# Designing a minibinder against a Runella DsrE/DsrF protein

A phenylalanine on a loop is the most distinctive residue of this binding site, where it lies among methionine, leucine and several positively charged side chains. The target is an intracellular sulfur oxidation DsrE/DsrF family protein from Runella, and the binder is a helical miniprotein of 76 residues. All structures here are modeled, so every effect on binding is a prediction, not a measurement.

Target sequence: MRTYRLIILLVFVSLASFAQKKFPYIKSGGGMFEVPEAEPIVDPKMKYKVLYEISKGADKPDSVNSTLDKLARLVNLHLSAGIPKQNLDVVAVIHFLGTPLILSDEAYKKKFGVPNPNTALINELAANGVKLYICGQSLYMRKLEKEPRNPAIRVTLSAMVLMTTLQSKGYVPIIP

Starting binder sequence: QDPKLSEKDKEFALFYLNEAEQYYRQGEYKDSADALQVAIELLEDAGWKFPKAVKEMSLEEIREEILDLKERVQAQ

Predicted starting complex, target first:
Amino acid sequence: MRTYRLIILLVFVSLASFAQKKFPYIKSGGGMFEVPEAEPIVDPKMKYKVLYEISKGADKPDSVNSTLDKLARLVNLHLSAGIPKQNLDVVAVIHFLGTPLILSDEAYKKKFGVPNPNTALINELAANGVKLYICGQSLYMRKLEKEPRNPAIRVTLSAMVLMTTLQSKGYVPIIP
Amino acid sequence: QDPKLSEKDKEFALFYLNEAEQYYRQGEYKDSADALQVAIELLEDAGWKFPKAVKEMSLEEIREEILDLKERVQAQ
Repeated sequence: MRTYRLIILLVFVSLASFAQKKFPYIKSGGGMFEVPEAEPIVDPKMKYKVLYEISKGADKPDSVNSTLDKLARLVNLHLSAGIPKQNLDVVAVIHFLGTPLILSDEAYKKKFGVPNPNTALINELAANGVKLYICGQSLYMRKLEKEPRNPAIRVTLSAMVLMTTLQSKGYVPIIP
Repeated sequence: QDPKLSEKDKEFALFYLNEAEQYYRQGEYKDSADALQVAIELLEDAGWKFPKAVKEMSLEEIREEILDLKERVQAQ
């Protein structure tokens, strides 16, 4: 019996490597790309005070609001850039067409036929120190002031007053 | 016949109808439809009836509905 060469059948599965979004801090949203060639820019000792406006509605009632998802992305990007969590102070204000975001799952289901798709992301953002406000004016104009809200949402008198007050305190406004 | 609106209901409905019209003129059709939907919800709470959902409307139907409702609400 002749022993011949061991034929190593290498099945090369060429996986086309596509850049995949990562969720390094907020897990339920805010996907971002890693950029290892990026030059460092942040001062990790500096306080980053961010004011974020959410005024647009979701594309569909059963999908996560894209403006809220971009807030999660903002958090993931700032932390990934090297800002310590204790130096990142993010305040978001929901108003106008964004108002349904604040509804409890039960209230959202009553209105739209599905549980609030934003609940997991809102809860995670709040658990990570993001302060989320609803404009009281928007609640009243939408006649939602008596509906059950997500308990992570804080109520402010007016988005305009919150935004002018925080900007006077050095918060940098991001309008997505 | 359109049910009677309080002064507040008229003010709030017109606010959202005006926003819907402005968004439409800017080509922001999703925001226009969203603002129209808010106005319709306010009017339904006051007893107005709407047989067709906004999400089922064409762009032309959205424009026509905004203008029609503005006229009817202002007539209150």

The binder's first helix lays aromatic side chains against target F96 and M141. Its second helix meets target L97 and forms salt bridges with target K56 and K111. Each variant is made from the baseline, the best design so far, and compared with it. All replacements are in the binder.

## Helix 2 and the target's basic residues

The first variant, V38F + E41W, introduces two large aromatic rings. Binder V38 rests against target R142, while E41 forms the salt bridge with target K111. The predicted effect on binding is strongly unfavorable. No reliable bound arrangement emerges. Crowding and the loss of a charge pair are both plausible causes, but the replacements cannot be judged separately.

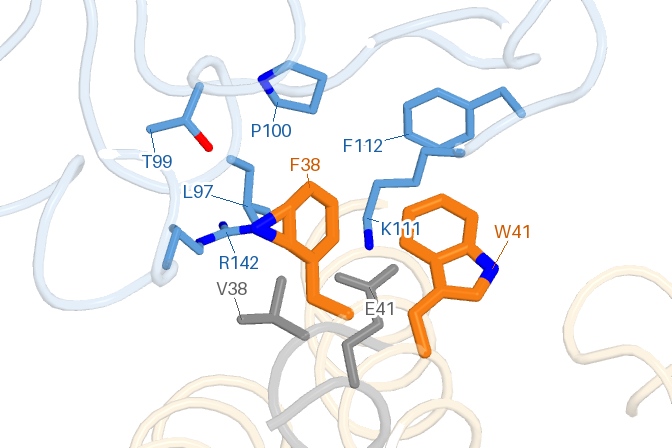
V38F + E41W is shown near target K111, F112 and R142, with old side chains in gray, new ones in orange and target residues in blue. In every panel, a dashed line is a polar contact in that particular model; the text goes by what most predictions agree on, which may be fewer bonds.

L42Q puts a polar amide in place of a leucine that lies against target K143. The variant shows greatly reduced predicted binding, and its position on the target is uncertain. Leucine probably covers the hydrocarbon stem of the lysine, a role for which glutamine is less suited.

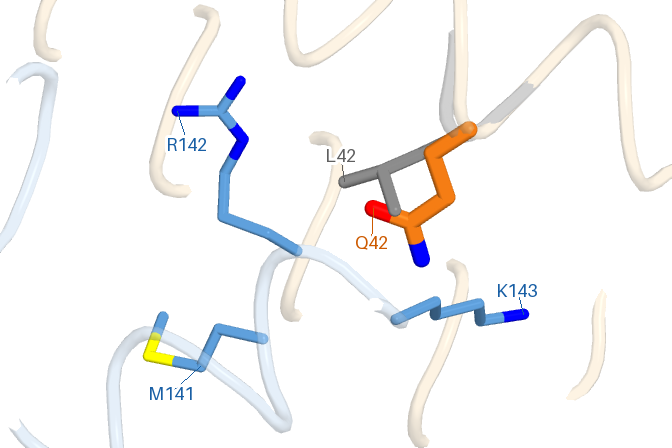
L42Q is overlaid on the baseline pose beside target M141, R142 and K143.

D31E lengthens by one methylene group the acid that pairs with target K56. With this replacement, the baseline is expected to be roughly matched as a binder, and D31 stays. The glutamate gives up the salt bridge and touches target L97, so one contact may compensate for the other.

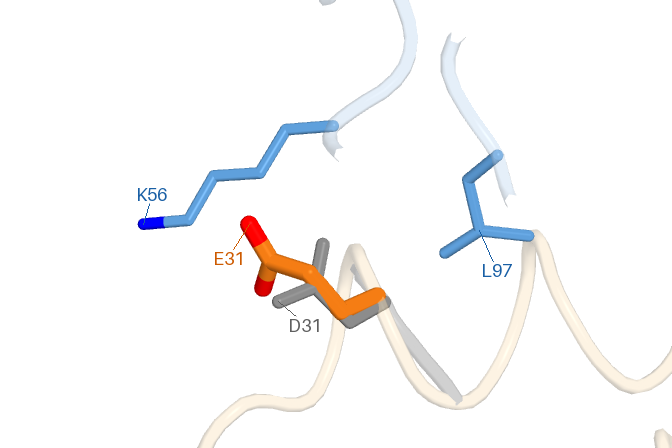
D31E is shown with target K56 and L97.

## Contacts around target M141, R142 and K143

Y16R replaces a helix 1 tyrosine that nestles against target F96, M141 and R142. Against the baseline, this variant loses heavily on predicted affinity. The model finds no convincing complex, probably because arginine removes an aromatic surface and brings positive charge close to target R142.

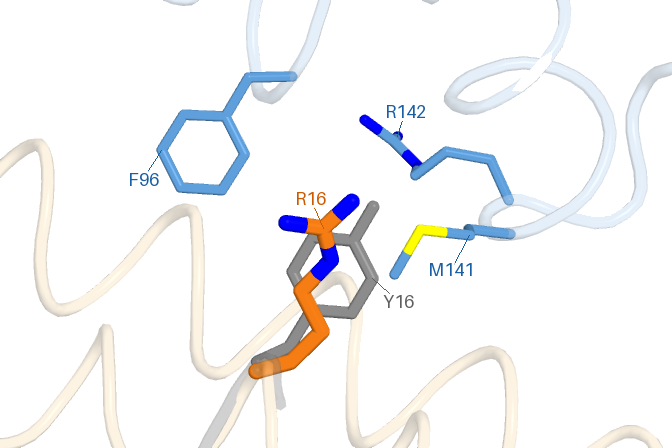
Y16R is overlaid on the baseline pose beside target F96, M141 and R142.

D31H + L42A alters both the acid paired with target K56 and the leucine against target K143. Once these replacements are made, the modeled interaction is undermined. The binder has no dependable placement. Histidine lacks the negative charge and alanine offers less nonpolar surface, and either could contribute.

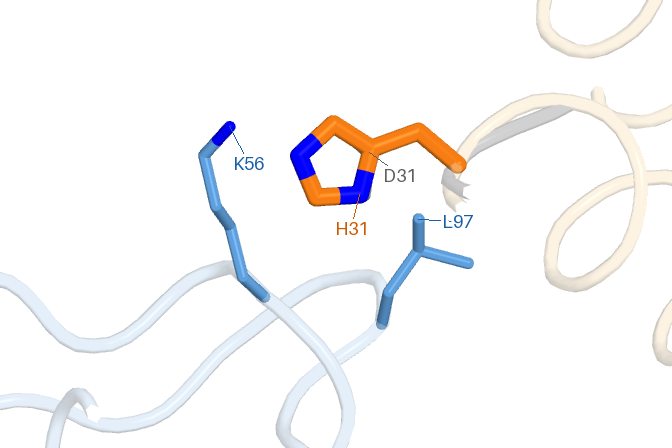
D31H is superimposed on the baseline pose near target K56 and L97.

Y16R + D45P combines arginine in place of the tyrosine at target F96, M141 and R142 with proline in place of a helix 2 aspartate that only grazes target K143. The computed effect on binding is strongly unfavorable. The bound geometry is again unresolved. Proline may disturb the helix, but Y16R alone already produces a large loss.

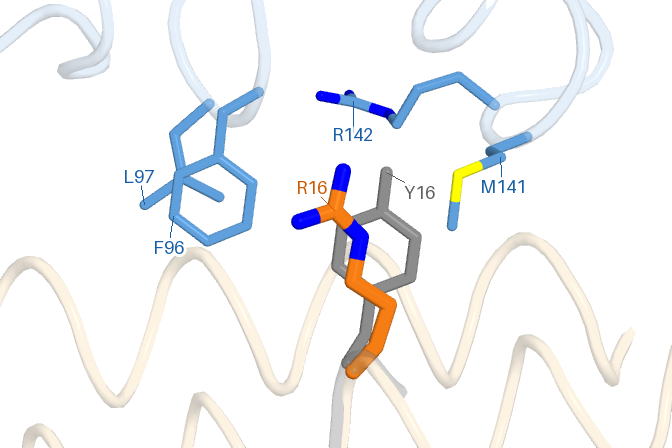
Y16R is superimposed on the baseline pose among target F96, L97, M141 and R142.

Y16F + A75S removes the hydroxyl from that same tyrosine and changes a helix 3 alanine that has no lasting target contact. The variant shows improved predicted binding and becomes the baseline, with both replacements carried forward. Binder F16 still meets target F96, M141 and R142, while S75 stays out of the interface. A less polar ring may suit this patch, although its contribution is not isolated.

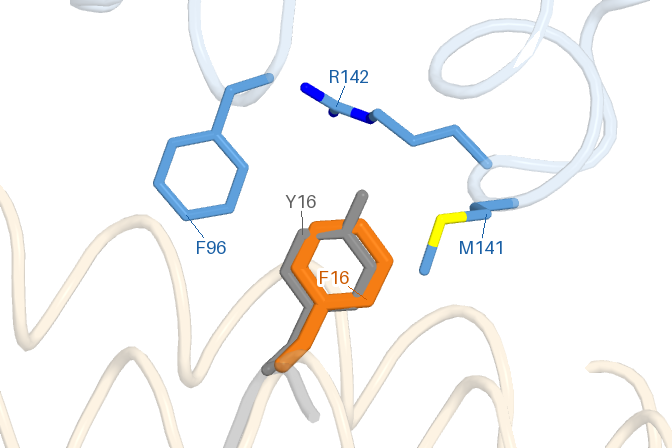
Y16F is shown against target F96, M141 and R142.

## The flanks of the interface

F12M + K30Y changes both contact helices. Binder F12 leans on target M141, while K30 hydrogen-bonds to the backbone of target A58 and lies against target D59. If this pair goes ahead, the baseline is expected to remain by far the better binder. The variant cannot be placed with confidence. Flexible methionine may fit less snugly than the ring, or tyrosine may fail to reproduce the backbone hydrogen bond.

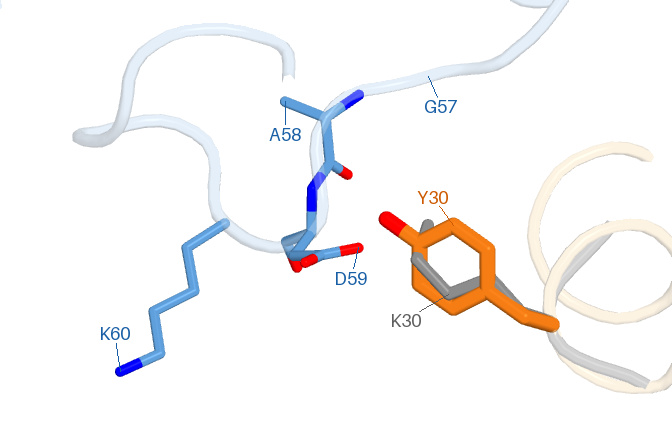
K30Y is overlaid on the baseline pose beside target G57, A58, D59 and K60.

Q22K + K55P changes a helix 1 glutamine and a loop lysine, neither in regular contact with the target. Against the baseline, the variant wins on predicted affinity, and both replacements are kept. Neither new residue engages the target, but binder D45 gains a salt bridge with target K143 in this model. The benefit may be indirect, perhaps through proline stiffening the loop.

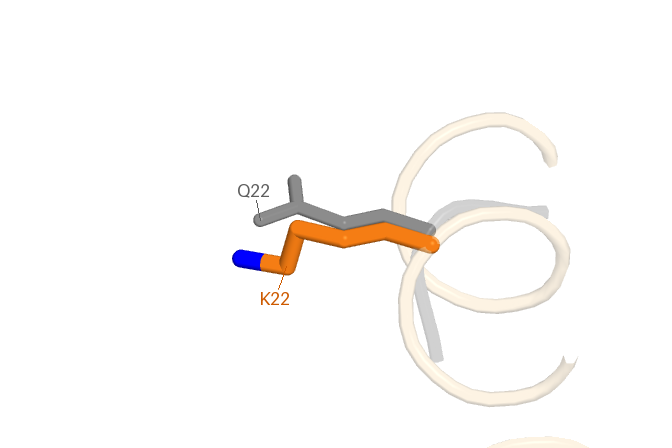
Q22K is shown with no target residue near enough to be drawn.

## Around target F96 and L97

Y23L exchanges a helix 1 tyrosine that touches target F96 for a smaller, aliphatic side chain. Once it is made, the predicted interaction is greatly strengthened, and this variant becomes the baseline. Binder L23 keeps the contact with target F96, and binder D31 now also touches target L97. Leucine favors helices and may fit more closely beside the ring, letting helix 2 settle against the target.

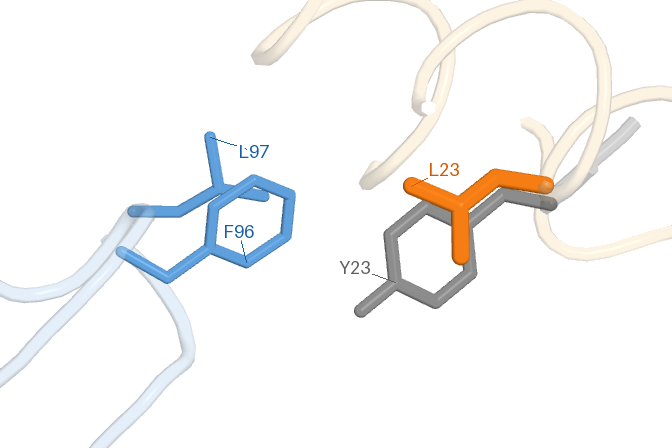
Y23L is shown beside target F96 and L97.

A35I enlarges a helix 2 alanine that just brushes target L97. The predicted effect on binding is strongly unfavorable. Isoleucine reaches target F96 and L97, but binder L23 loses target F96 and binder L42 loses target K143. The branched side chain seems to act as a wedge, making local contacts at the expense of the wider fit.

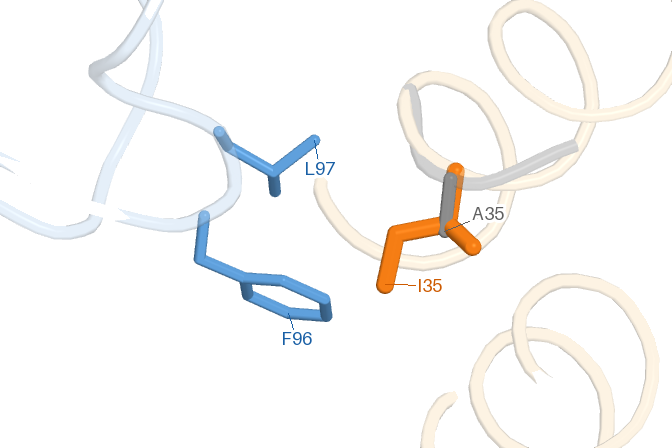
A35I is shown facing target F96 and L97.

F16Y + E19F restores the hydroxyl on the ring contacting target F96, M141 and R142, and replaces a helix 1 glutamate lying against target F96. The variant shows sharply reduced binding in the prediction. Both positions keep their partners, so the contacts do not explain the loss.

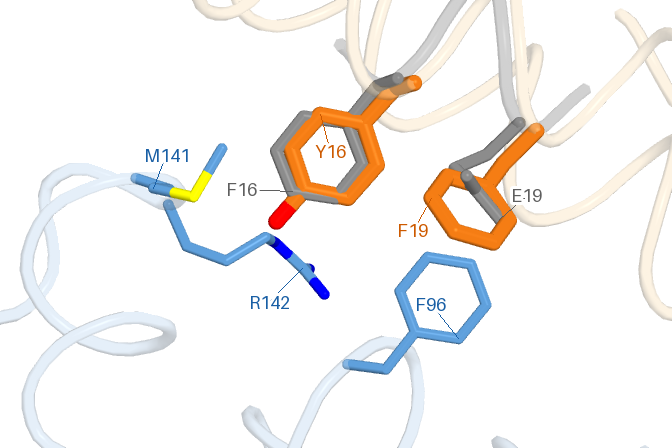
F16Y + E19F is shown with target F96, M141 and R142.

E28L + A35E changes a loop glutamate at the fringe of target K56 and the alanine close to target L97. With these replacements, the baseline is expected to be much the better binder. No trustworthy complex is obtained. As with isoleucine, position 35 may lack room for glutamate, which also brings charge to a nonpolar patch, though E28L could share the blame.

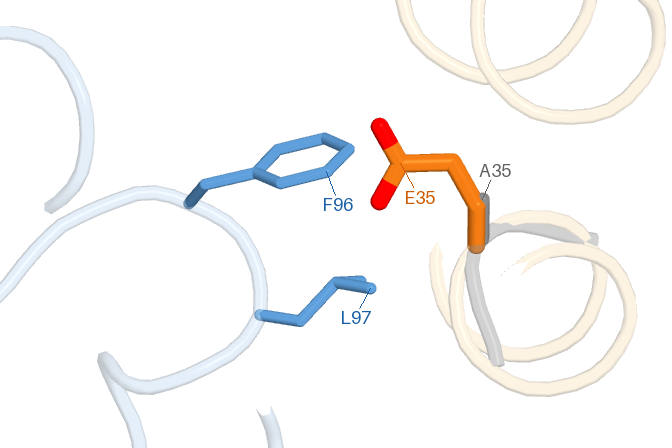
A35E is overlaid on the baseline pose near target F96 and L97.

L23V shortens the leucine that sits against target F96. Against the baseline, the variant loses on computed affinity. Valine makes no sustained target contact, which suggests that nonpolar character is not enough here without sufficient reach.

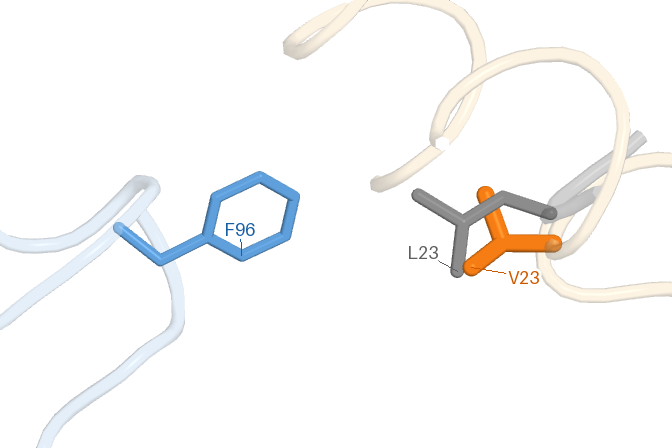
L23V is shown with target F96.

E19Q + K30G neutralizes the glutamate beside target F96 and removes the side chain that engages target A58 and D59. Once both replacements are made, the predicted interaction is weakened. Binder Q19 still touches target F96, whereas G30 loses the contacts with the target loop. That loss, along with glycine's tendency to loosen helices, is a likely cause, but an effect of E19Q cannot be excluded.

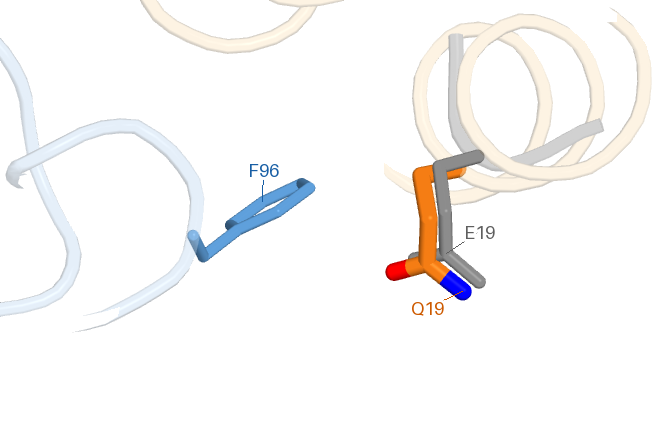
E19Q is shown beside target F96.

## The interface as a whole

The best design carries Y16F + Q22K + Y23L + K55P + A75S. It is predicted to bind far better than the starting design, and its interface is modeled with confidence.

Final binder sequence: QDPKLSEKDKEFALFFLNEAEKLYRQGEYKDSADALQVAIELLEDAGWKFPKAVPEMSLEEIREEILDLKERVQSQ

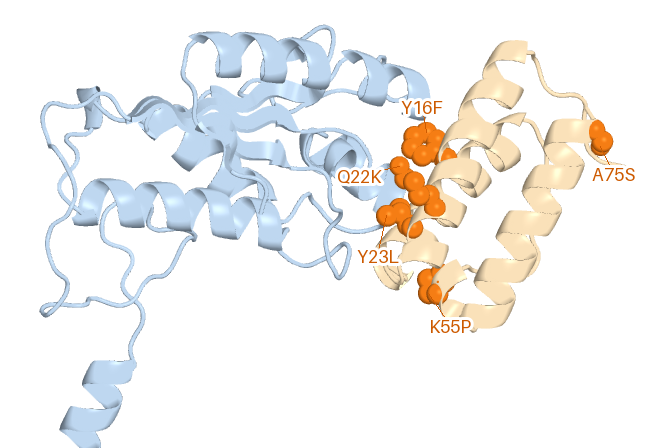
The final complex is shown with the target in pale blue, the binder in pale orange and side chains that differ from the start as orange spheres.

The predictions favor a largely nonpolar face on helix 1 over target F96 and M141. In the best design, this face has phenylalanines at binder positions 12, 15 and 16, with E19 alongside. Leucine at 23 is the clearest single gain, outperforming both tyrosine and valine.

On helix 2, the favored arrangement keeps a small alanine at 35, D34 against target L97, and the aliphatic V38 and L42 against target R142 and K143. Polar contacts complete the interface: binder D9, D31 and E41 pair with target K143, K56 and K111, respectively, and binder K30 bonds to the backbone of target A58. Glutamate is tolerated at 31, while positions 9, 15 and 34 are untested.

The predictions argue against arginine at 16, a shortened side chain at 23, bulk at 35 and a polar residue at 42. With less certainty, because the replacements come in pairs, they also discourage large rings at 19, 38 and 41 and the loss of binder F12 or K30.